The chemical problem at this site is its mixed surface: greasy and aromatic side chains lie among charged and hydroxyl-bearing ones, spread over helices, strands and loops. A binder has to cover nonpolar surface without burying polar groups unpaired. The target is a protein from an unclassified Candidatus Sulfopaludibacter that contains a calcium/calmodulin-dependent protein kinase II association domain.

Target sequence: MTKIMAACAVAALLSGDLAAADSDAGIAREIVAIERRVMDGWQKGDPGPALETSDREITYFHIMTDRRLDGLPALRALYEPYRGTPLFDRYEMLDPKVQVCGDVAVLTYNFVRRNGTAESRWNATQVYQRKKEGWRVIHSHWSMTRPAA

Starting 72-residue minibinder: MLKNLTPKQKMSYPVMKRMLENAEDDEREFLEEVFEEKGRSLAEVFDLEGSDDPEDREIYERFDDIFDKVMA

Backbone model:
């Protein structure tokens, strides 16, 4: 009979099905849920969830700074002045997508935030890594969504 | 040149400074009104894009044109 490769392939497929709860889909749901808790925090004027989810060695890009921010202390300095002031009263995470590779997950989404009638649109890339204490953002990149021509 | 930064402006000061330094005189006067007289942070200005108030949208459009030019 052929061949150890065929038997190994069948076993791998069956094992994959049995691990669905810890699979890419389960991880994606967990990551999106974490991100929603962070956004709910910002909606309440609380940067706490965002800072608690950020890795100590996080790197961060945003148009509000002229270079990459390195480390949680720098990110805290950026976020802490907003404590007590909601960044927005409503938000939408549009079409979130999570790409899982081992202990790393890349979350991307389009983001809409509103304050009364004011609104702005953003592109988000959040790179999560599984740590002993849970999933943590190790890299965050925000840019504005430019209107189509 | 900005005299006093609000807490929300401190971490974005290098961007604000670059904009002010590279802007033409009339643009710089506008930016000083936005940042200093109105005390707006960069985030607050970007939120004006979607405002129902046409004056706010005009402020955003002028700001964004300047931003794209001087930060390119």
């Amino acid at each position: 009979m052929t061949k150890i490769m065929a038997a190994c392939a069948v076993a791998a497929l069956l094992s994959g099905d049995l691990a669905a709860a810890d699979s890419d889909a389960g991880i994606a749901r967990e990551i999106v849920a974490i991100e929603r808790r962070v956004m709910d925090g910002w909606q309440k004027g609380d940067p706490g969830p965002a800072l608690e989810t950020s890795d100590r060695e996080i790197t961060y890009f945003h148009i509000m700074t002229d270079r990459r921010l390195d480390g949680l202390p720098a990110l805290r300095a950026l976020y802490e002045p907003y404590r007590g002031t909601p960044l927005f009263d409503r938000y939408e995470m549009l079409d979130p997508k999570v790409q899982v590779c081992g202990d790393v997950a890349v979350l991307t989404y389009n983001f809409v935030r509103r304050n009364g009638t004011a609104e702005s649109r953003w592109n988000a890339t959040q790179v999560y890594q599984r740590k002993k204490e849970g999933w943590r953002v190790i890299h965050s990149h925000w840019s504005m969504t430019r209107p189509a021509a | 040149m900005l005299k006093n930064l609000t807490p929300k402006q401190k971490m974005s000061y290098p961007v604000m400074k670059r904009m002010l330094e590279n802007a033409e005189d009339d643009e710089r006067e506008f930016l000083e009104e936005v940042f200093e007289e109105k005390g707006r942070s960069l985030a607050e200005v970007f939120d004006l894009e979607g405002s129902d108030d046409p004056e706010d949208r005009e402020i955003y459009e002028r700001f964004d044109d300047i931003f794209d030019k001087v930060m390119a």

All structures and effects here are model predictions, plausible but untested. Each step makes replacements in the template, meaning the best binder so far.

## Step 1: Glu49Gln

Adding Glu49Gln to the binder should make binding weaker. Glu49, in helix 3, only grazes the target's Glu119, Ser120, Met144 and Pro147. Glutamine removes the charge at similar size, but the variant cannot be placed reliably, so contacts offer no explanation. The template stays.

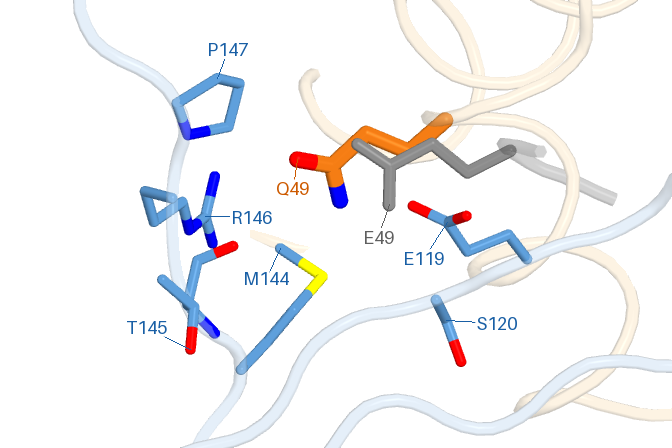
Glu49Gln near the target's Glu119, Ser120 and Met144 to Pro147, with the old side chain gray, the new one orange and target residues blue. The close-ups each come from a single predicted structure, whose polar contacts are dashed; the text goes by what most predictions agree on, which may be fewer bonds.

## Step 2: Ser12Asn and Tyr60Trp

What this pair does to predicted binding is reduce it. Ser12 in helix 1 brushes the target's Met64, and Tyr60 in helix 4 rests against the target's Met144. Both replacements add bulk, so crowding is possible, but the variant's position is too uncertain to tell. Neither is kept.

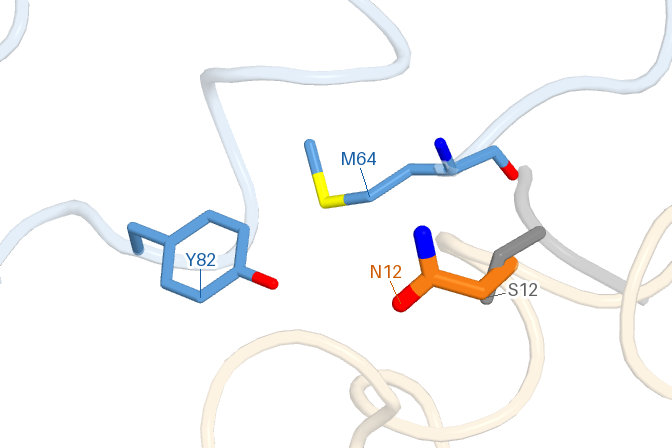
Ser12Asn, laid onto the earlier design's pose, with the target's Met64 and Tyr82.

## Step 3: Arg18Lys and Asp47Arg

This variant's affinity is estimated to be lower than the template's. Arg18 in helix 1 has no lasting target contact, whereas Asp47 in helix 3 forms a salt bridge with the target's Arg113 and a hydrogen bond to its Ser120. No dependable complex emerges. Putting one arginine opposite another is the likely problem, although it is not tested alone. Both are dropped.

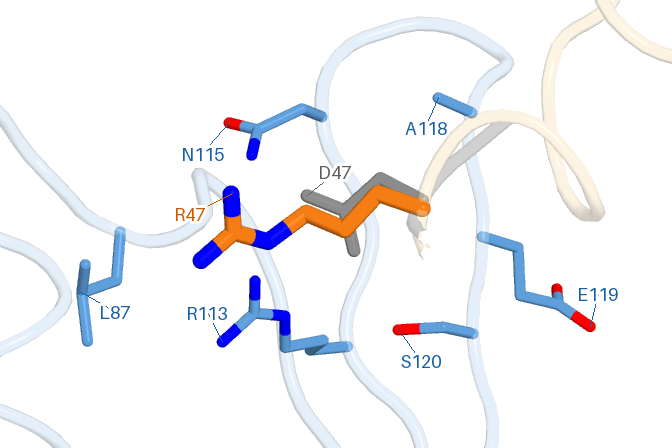
Asp47Arg, laid onto the earlier design's pose, with target residues including Arg113 and Ser120.

## Step 4: Phe46Ile and Asp52His

This variant is predicted to be no gain, no loss. In helix 3, Ile46 keeps phenylalanine's contact with the target's Ile63 and trades Met144 for Trp122. In the following loop, His52 sits more loosely on the target's Thr117 than aspartate does. Elsewhere, the binder's Ser41 gains a hydrogen bond to the target's Tyr82, and the binder's Phe67 reaches Ile63. Gains and losses may cancel, and the template stays.

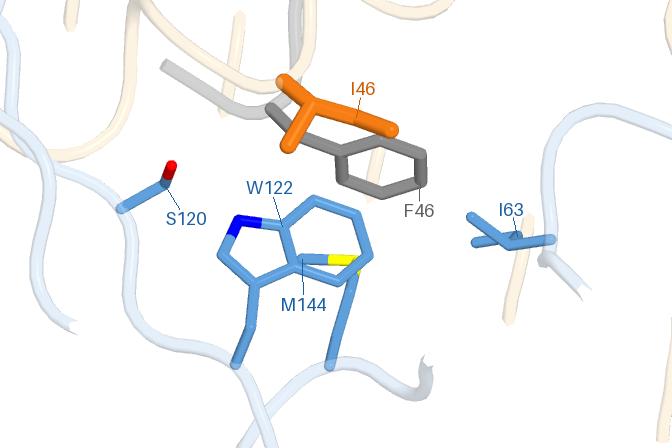
Phe46Ile with the target's Ile63, Ser120, Trp122 and Met144.

## Step 5: Lys8Tyr and Ser41Pro

Set against the template, this variant is modelled as a weaker binder. Lys8 in helix 1 lies against the target's Tyr82 and Thr85, and the binder's loop residue Ser41 skims that same tyrosine. A rigid ring may fit less well than flexible lysine, or proline may strain the loop. With no trustworthy placement, both remain guesses, and the pair is discarded.

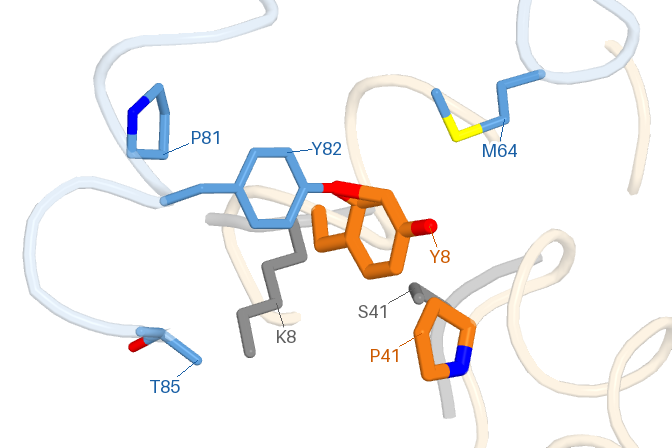
Lys8Tyr and Ser41Pro with the target's Met64, Pro81, Tyr82 and Thr85.

## Step 6: Glu49Arg and Asp68Gln

Adding these replacements should weaken binding. Asp68 in helix 4 makes a salt bridge with the target's Arg146, which neutral glutamine cannot reproduce, and Arg49 reverses a charge in the same neighborhood. Less favorable electrostatics is a reasonable inference, though the model settles on no clear arrangement. The template stays.

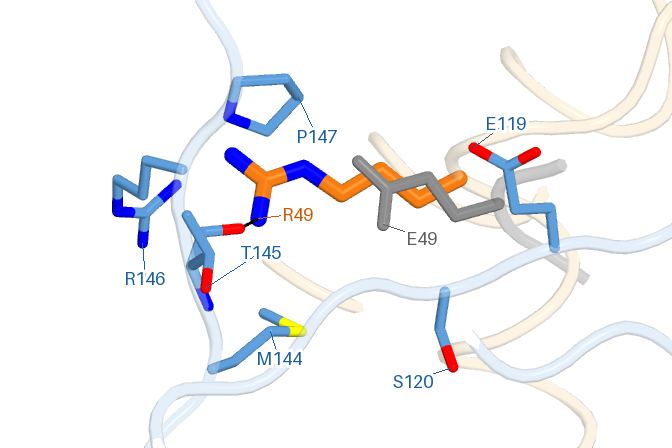
Glu49Arg with the target's Glu119, Ser120 and Met144 to Pro147.

## Step 7: Ala43Leu and Leu48Phe

The predicted effect of this helix 3 pair is to improve binding. Ala43 hardly reaches the target's Met64, Tyr82 and Arg113, while Leu43 nestles against Met64 and Trp122, plausibly filling nonpolar space. Position 48 has no consistent target contact before or after.

Neighbors adjust too: the binder's Lys10 meets the target's Pro81, the binder's Met11 trades the target's Leu69 and Ala77 for Met64 and Tyr79, and the binder's Leu42 leaves Met64. The contacts point to Leu43, without isolating it. Both replacements enter the template.

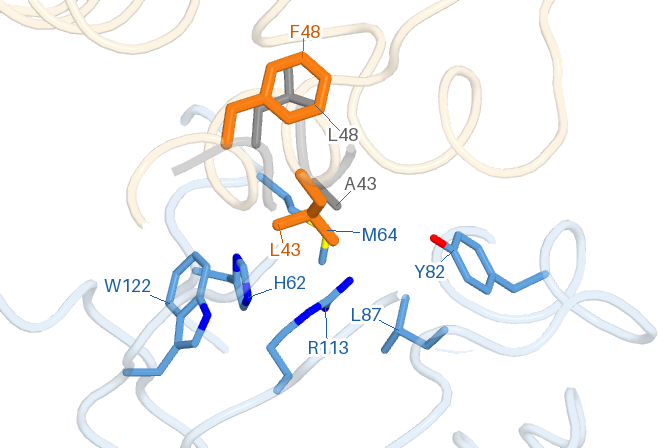
Ala43Leu and Leu48Phe with target residues including Met64, Tyr82, Arg113 and Trp122.

## Step 8: Leu43Tyr

The Leu43Tyr variant's affinity is estimated to fall below the template's. Tyrosine keeps the target's Met64, reaches Leu87 and Arg113, and hydrogen-bonds to that arginine, but it loses Trp122. The binder's Leu42 also returns to Met64. The new contacts apparently do not make up for leucine's compact fit, so Leu43 stays.

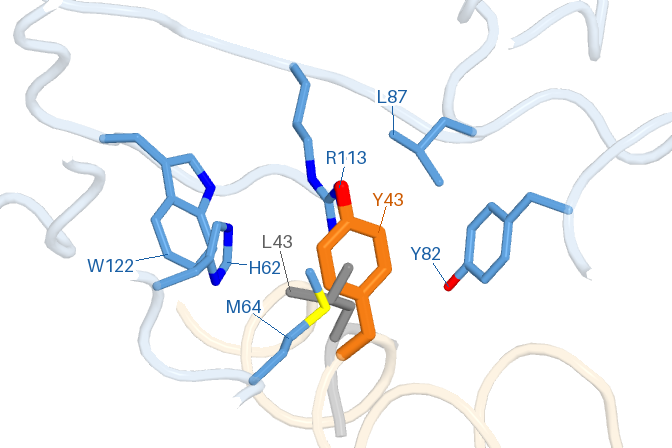
Leu43Tyr with target residues including Met64, Leu87, Arg113 and Trp122.

## Step 9: Leu43Glu

Leu43Glu is one to drop, as it is expected to bind worse. The variant has no reliable placement, but burying a carboxylate against the target's Met64 and Trp122 would carry a desolvation cost, even with Arg113 nearby. Together with the tyrosine result, this suggests a preference for a medium-sized nonpolar side chain.

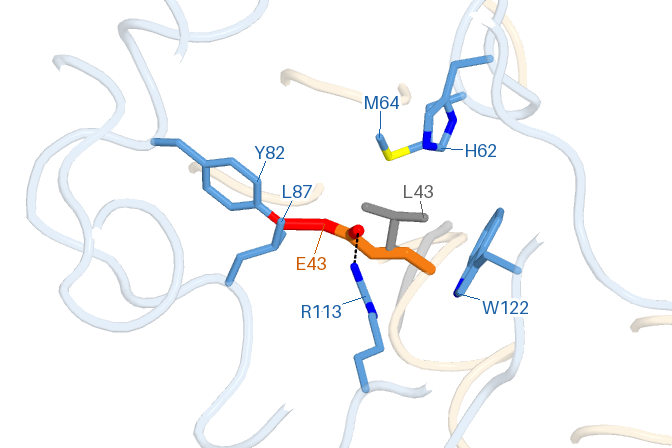
Leu43Glu with target residues including Met64, Arg113 and Trp122.

## Step 10: Pro14Glu and Gly50Asn

Against the template, this variant is predicted to be a far weaker binder. Pro14 in helix 1 sits at the fringe of the target's Asp66, where glutamate could be repelled. The binder's loop residue Gly50 makes a backbone-to-backbone hydrogen bond with the target's Glu119. Asparagine could in principle keep that bond, but the complex is too uncertain to show it or to assign blame. Neither replacement is kept.

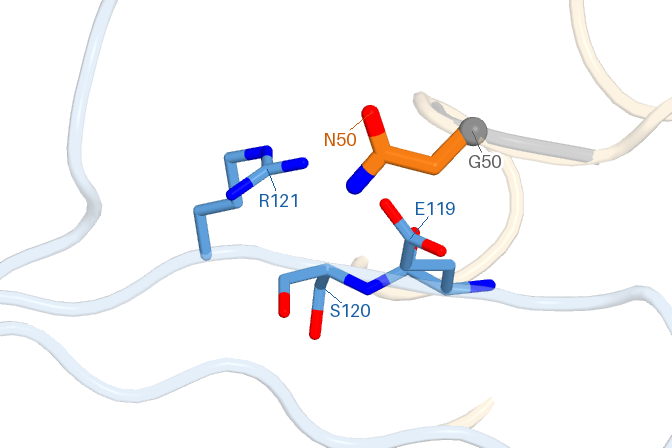
Gly50Asn, laid onto the earlier design's pose, with the target's Glu119, Ser120 and Arg121.

## Step 11: Ser12Gly and Ser51Thr

Adding this pair should leave binding about the same. Gly12 loosens the contact that Ser12 now has with the target's Met64. The binder's Thr51, like serine, only skirts the target's Thr117 and Ala118, also brushing Glu119. The binder's Leu42 and Leu43 pick up the target's Met64 and Leu87 respectively, while its Asp52 slips off Thr117. These look like offsetting shifts, and the template stays.

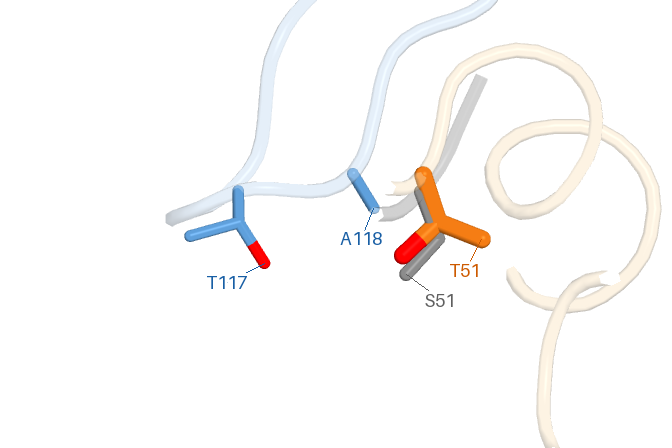
Ser51Thr with the target's Thr117 and Ala118.

## Step 12: Leu42Ile and Asp47Arg

What this pair does to computed binding is reduce it sharply. Leu42 in helix 3 only lightly contacts the target's Ile63 and Met64. Asp47 holds the target's Arg113 by a salt bridge, Ser120 by a hydrogen bond and Glu119 backbone to backbone. The variant cannot be positioned with confidence. Arg47 again accompanies a loss, which supports charge repulsion, though Ile42 may contribute. Both are dropped.

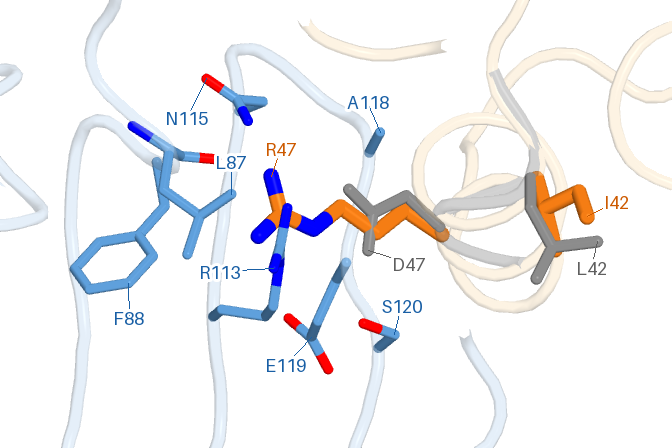
Asp47Arg and Leu42Ile, laid onto the earlier design's pose, with target residues including Arg113, Glu119 and Ser120.

## Step 13: Asp52Thr

The Asp52Thr variant's affinity is estimated to be higher than the template's. Aspartate merely leans on the target's Thr117, whereas Thr52 forms a backbone-to-backbone hydrogen bond with it. Beta-branched threonine favors extended conformations, which may align the loop for this bond. The gain comes despite the binder's Asp68 losing its salt bridge to the target's Arg146. Thr52 joins the template.

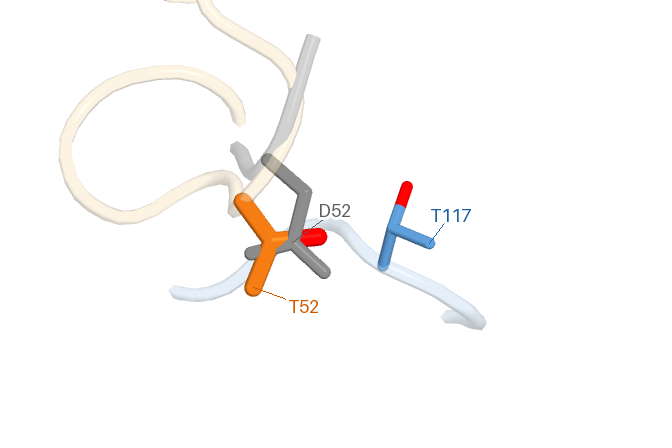
Asp52Thr with the target's Thr117.

## Step 14: Glu49Gln and Asp56Glu

This pair is a keeper, predicted to bind better. Glu49 by now lies against the target's Met144. Gln49 retains that contact, adds Ser120, and hydrogen-bonds to the target backbone at Arg121 and Thr145; an amide can donate hydrogen bonds where a carboxylate cannot. In helix 4, the longer Glu56 hydrogen-bonds to the target's Thr117, which aspartate scarcely reaches.

The binder's Asp68 regains its salt bridge, while its Met11 loses the target's Trp42 and its Asp47 loses a hydrogen bond to the target's Asn115. Glu49Gln alone fares worse in step 1, so any benefit seems to depend on Glu56 or the intervening replacements. Both enter the template.

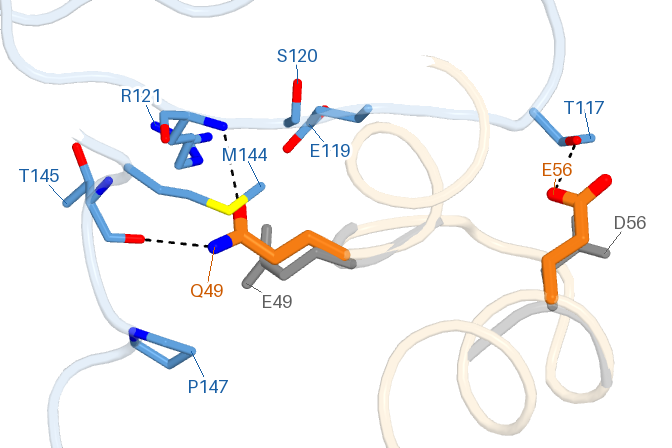
Glu49Gln and Asp56Glu with target residues including Thr117, Ser120, Arg121, Met144 and Thr145.

## Step 15: Glu24Ser and Gly50Lys

Compared with the template, this variant is modelled as a stronger binder. The binder's loop position 24 has no persistent target contact either way. Lys50 preserves the backbone bond to the target's Glu119 and lays its long side chain against Glu119 and Arg121, so glycine is evidently not required.

The binder's Gln49 gains a backbone bond to Glu119, and its Leu43 reaches the target's Tyr82. In helix 1, Met11 exchanges the target's Tyr79 and Tyr82 for Ala77, and Ser12 stops resting against Met64. Lys50 is the likelier contributor, but both replacements go forward together.

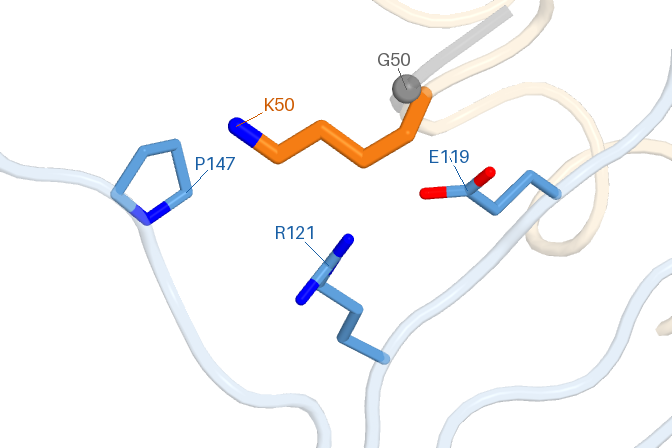
Gly50Lys with the target's Glu119, Arg121 and Pro147.

## Step 16: Phe48Leu and Lys50Gly

Adding these two reversions should make binding weaker. Phe48 now sits against the target's Ala118, and leucine only brushes Ala118 and Glu119. Gly50 keeps the backbone bond but gives up lysine's side-chain contacts. The binder's Gln49 also loses its backbone bond to Glu119, and its Asp53 leaves the target's Thr117. The larger side chains may steady this stretch, though their contributions are not separated. The template stays.

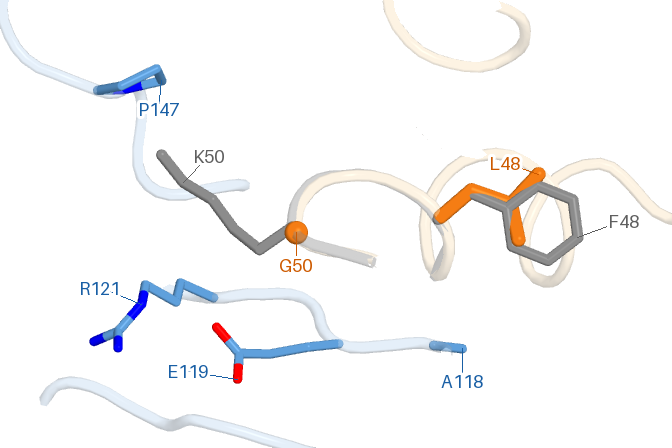
Lys50Gly and Phe48Leu with the target's Ala118, Glu119, Arg121 and Pro147.

## What the predictions favor

The best design is the step 15 template, carrying Glu24Ser, Ala43Leu, Leu48Phe, Glu49Gln, Gly50Lys, Asp52Thr and Asp56Glu. It is predicted to bind far better than the start, with a confidently modelled interface.

Final sequence: MLKNLTPKQKMSYPVMKRMLENASDDEREFLEEVFEEKGRSLLEVFDFQKSTDPEEREIYERFDDIFDKVMA

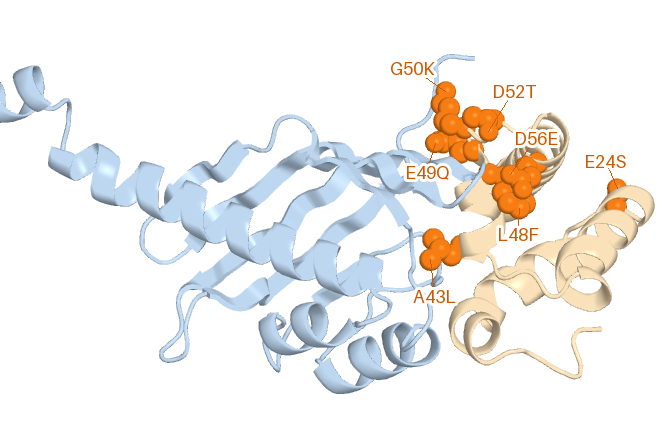
The whole final complex, with the target pale blue, the binder pale orange and side chains that differ from the start as orange spheres.

The predictions favor a nonpolar center on helix 3: leucine at 43 against the target's Met64, Tyr82 and Trp122, and a hydrophobic residue at 46 against its Ile63. Beside it, the binder's Asp47 pairs with the target's Arg113.

The binder's next residues follow the target from Thr117 to Arg121, largely through backbone hydrogen bonds. Here the favored combination is aromatic Phe48, amide-bearing Gln49, long Lys50 and beta-branched Thr52, with Glu56 reaching in from helix 4.

On the flanks, the binder's Pro7, Lys8, Met11 and Val15 cover the target's Ala77 to Thr85 region and its Thr65 and Asp66. The binder's Tyr60 and Phe67 meet the target's Met144 and Ile63, while its Asp64 and Asp68 pair with Arg146.

The predictions argue against tyrosine or glutamate at binder position 43 and, from paired replacements only, arginine at 47 and the combination of Glu14 with Asn50. They favor fit over extra contacts, and judging each side chain alongside its neighbors.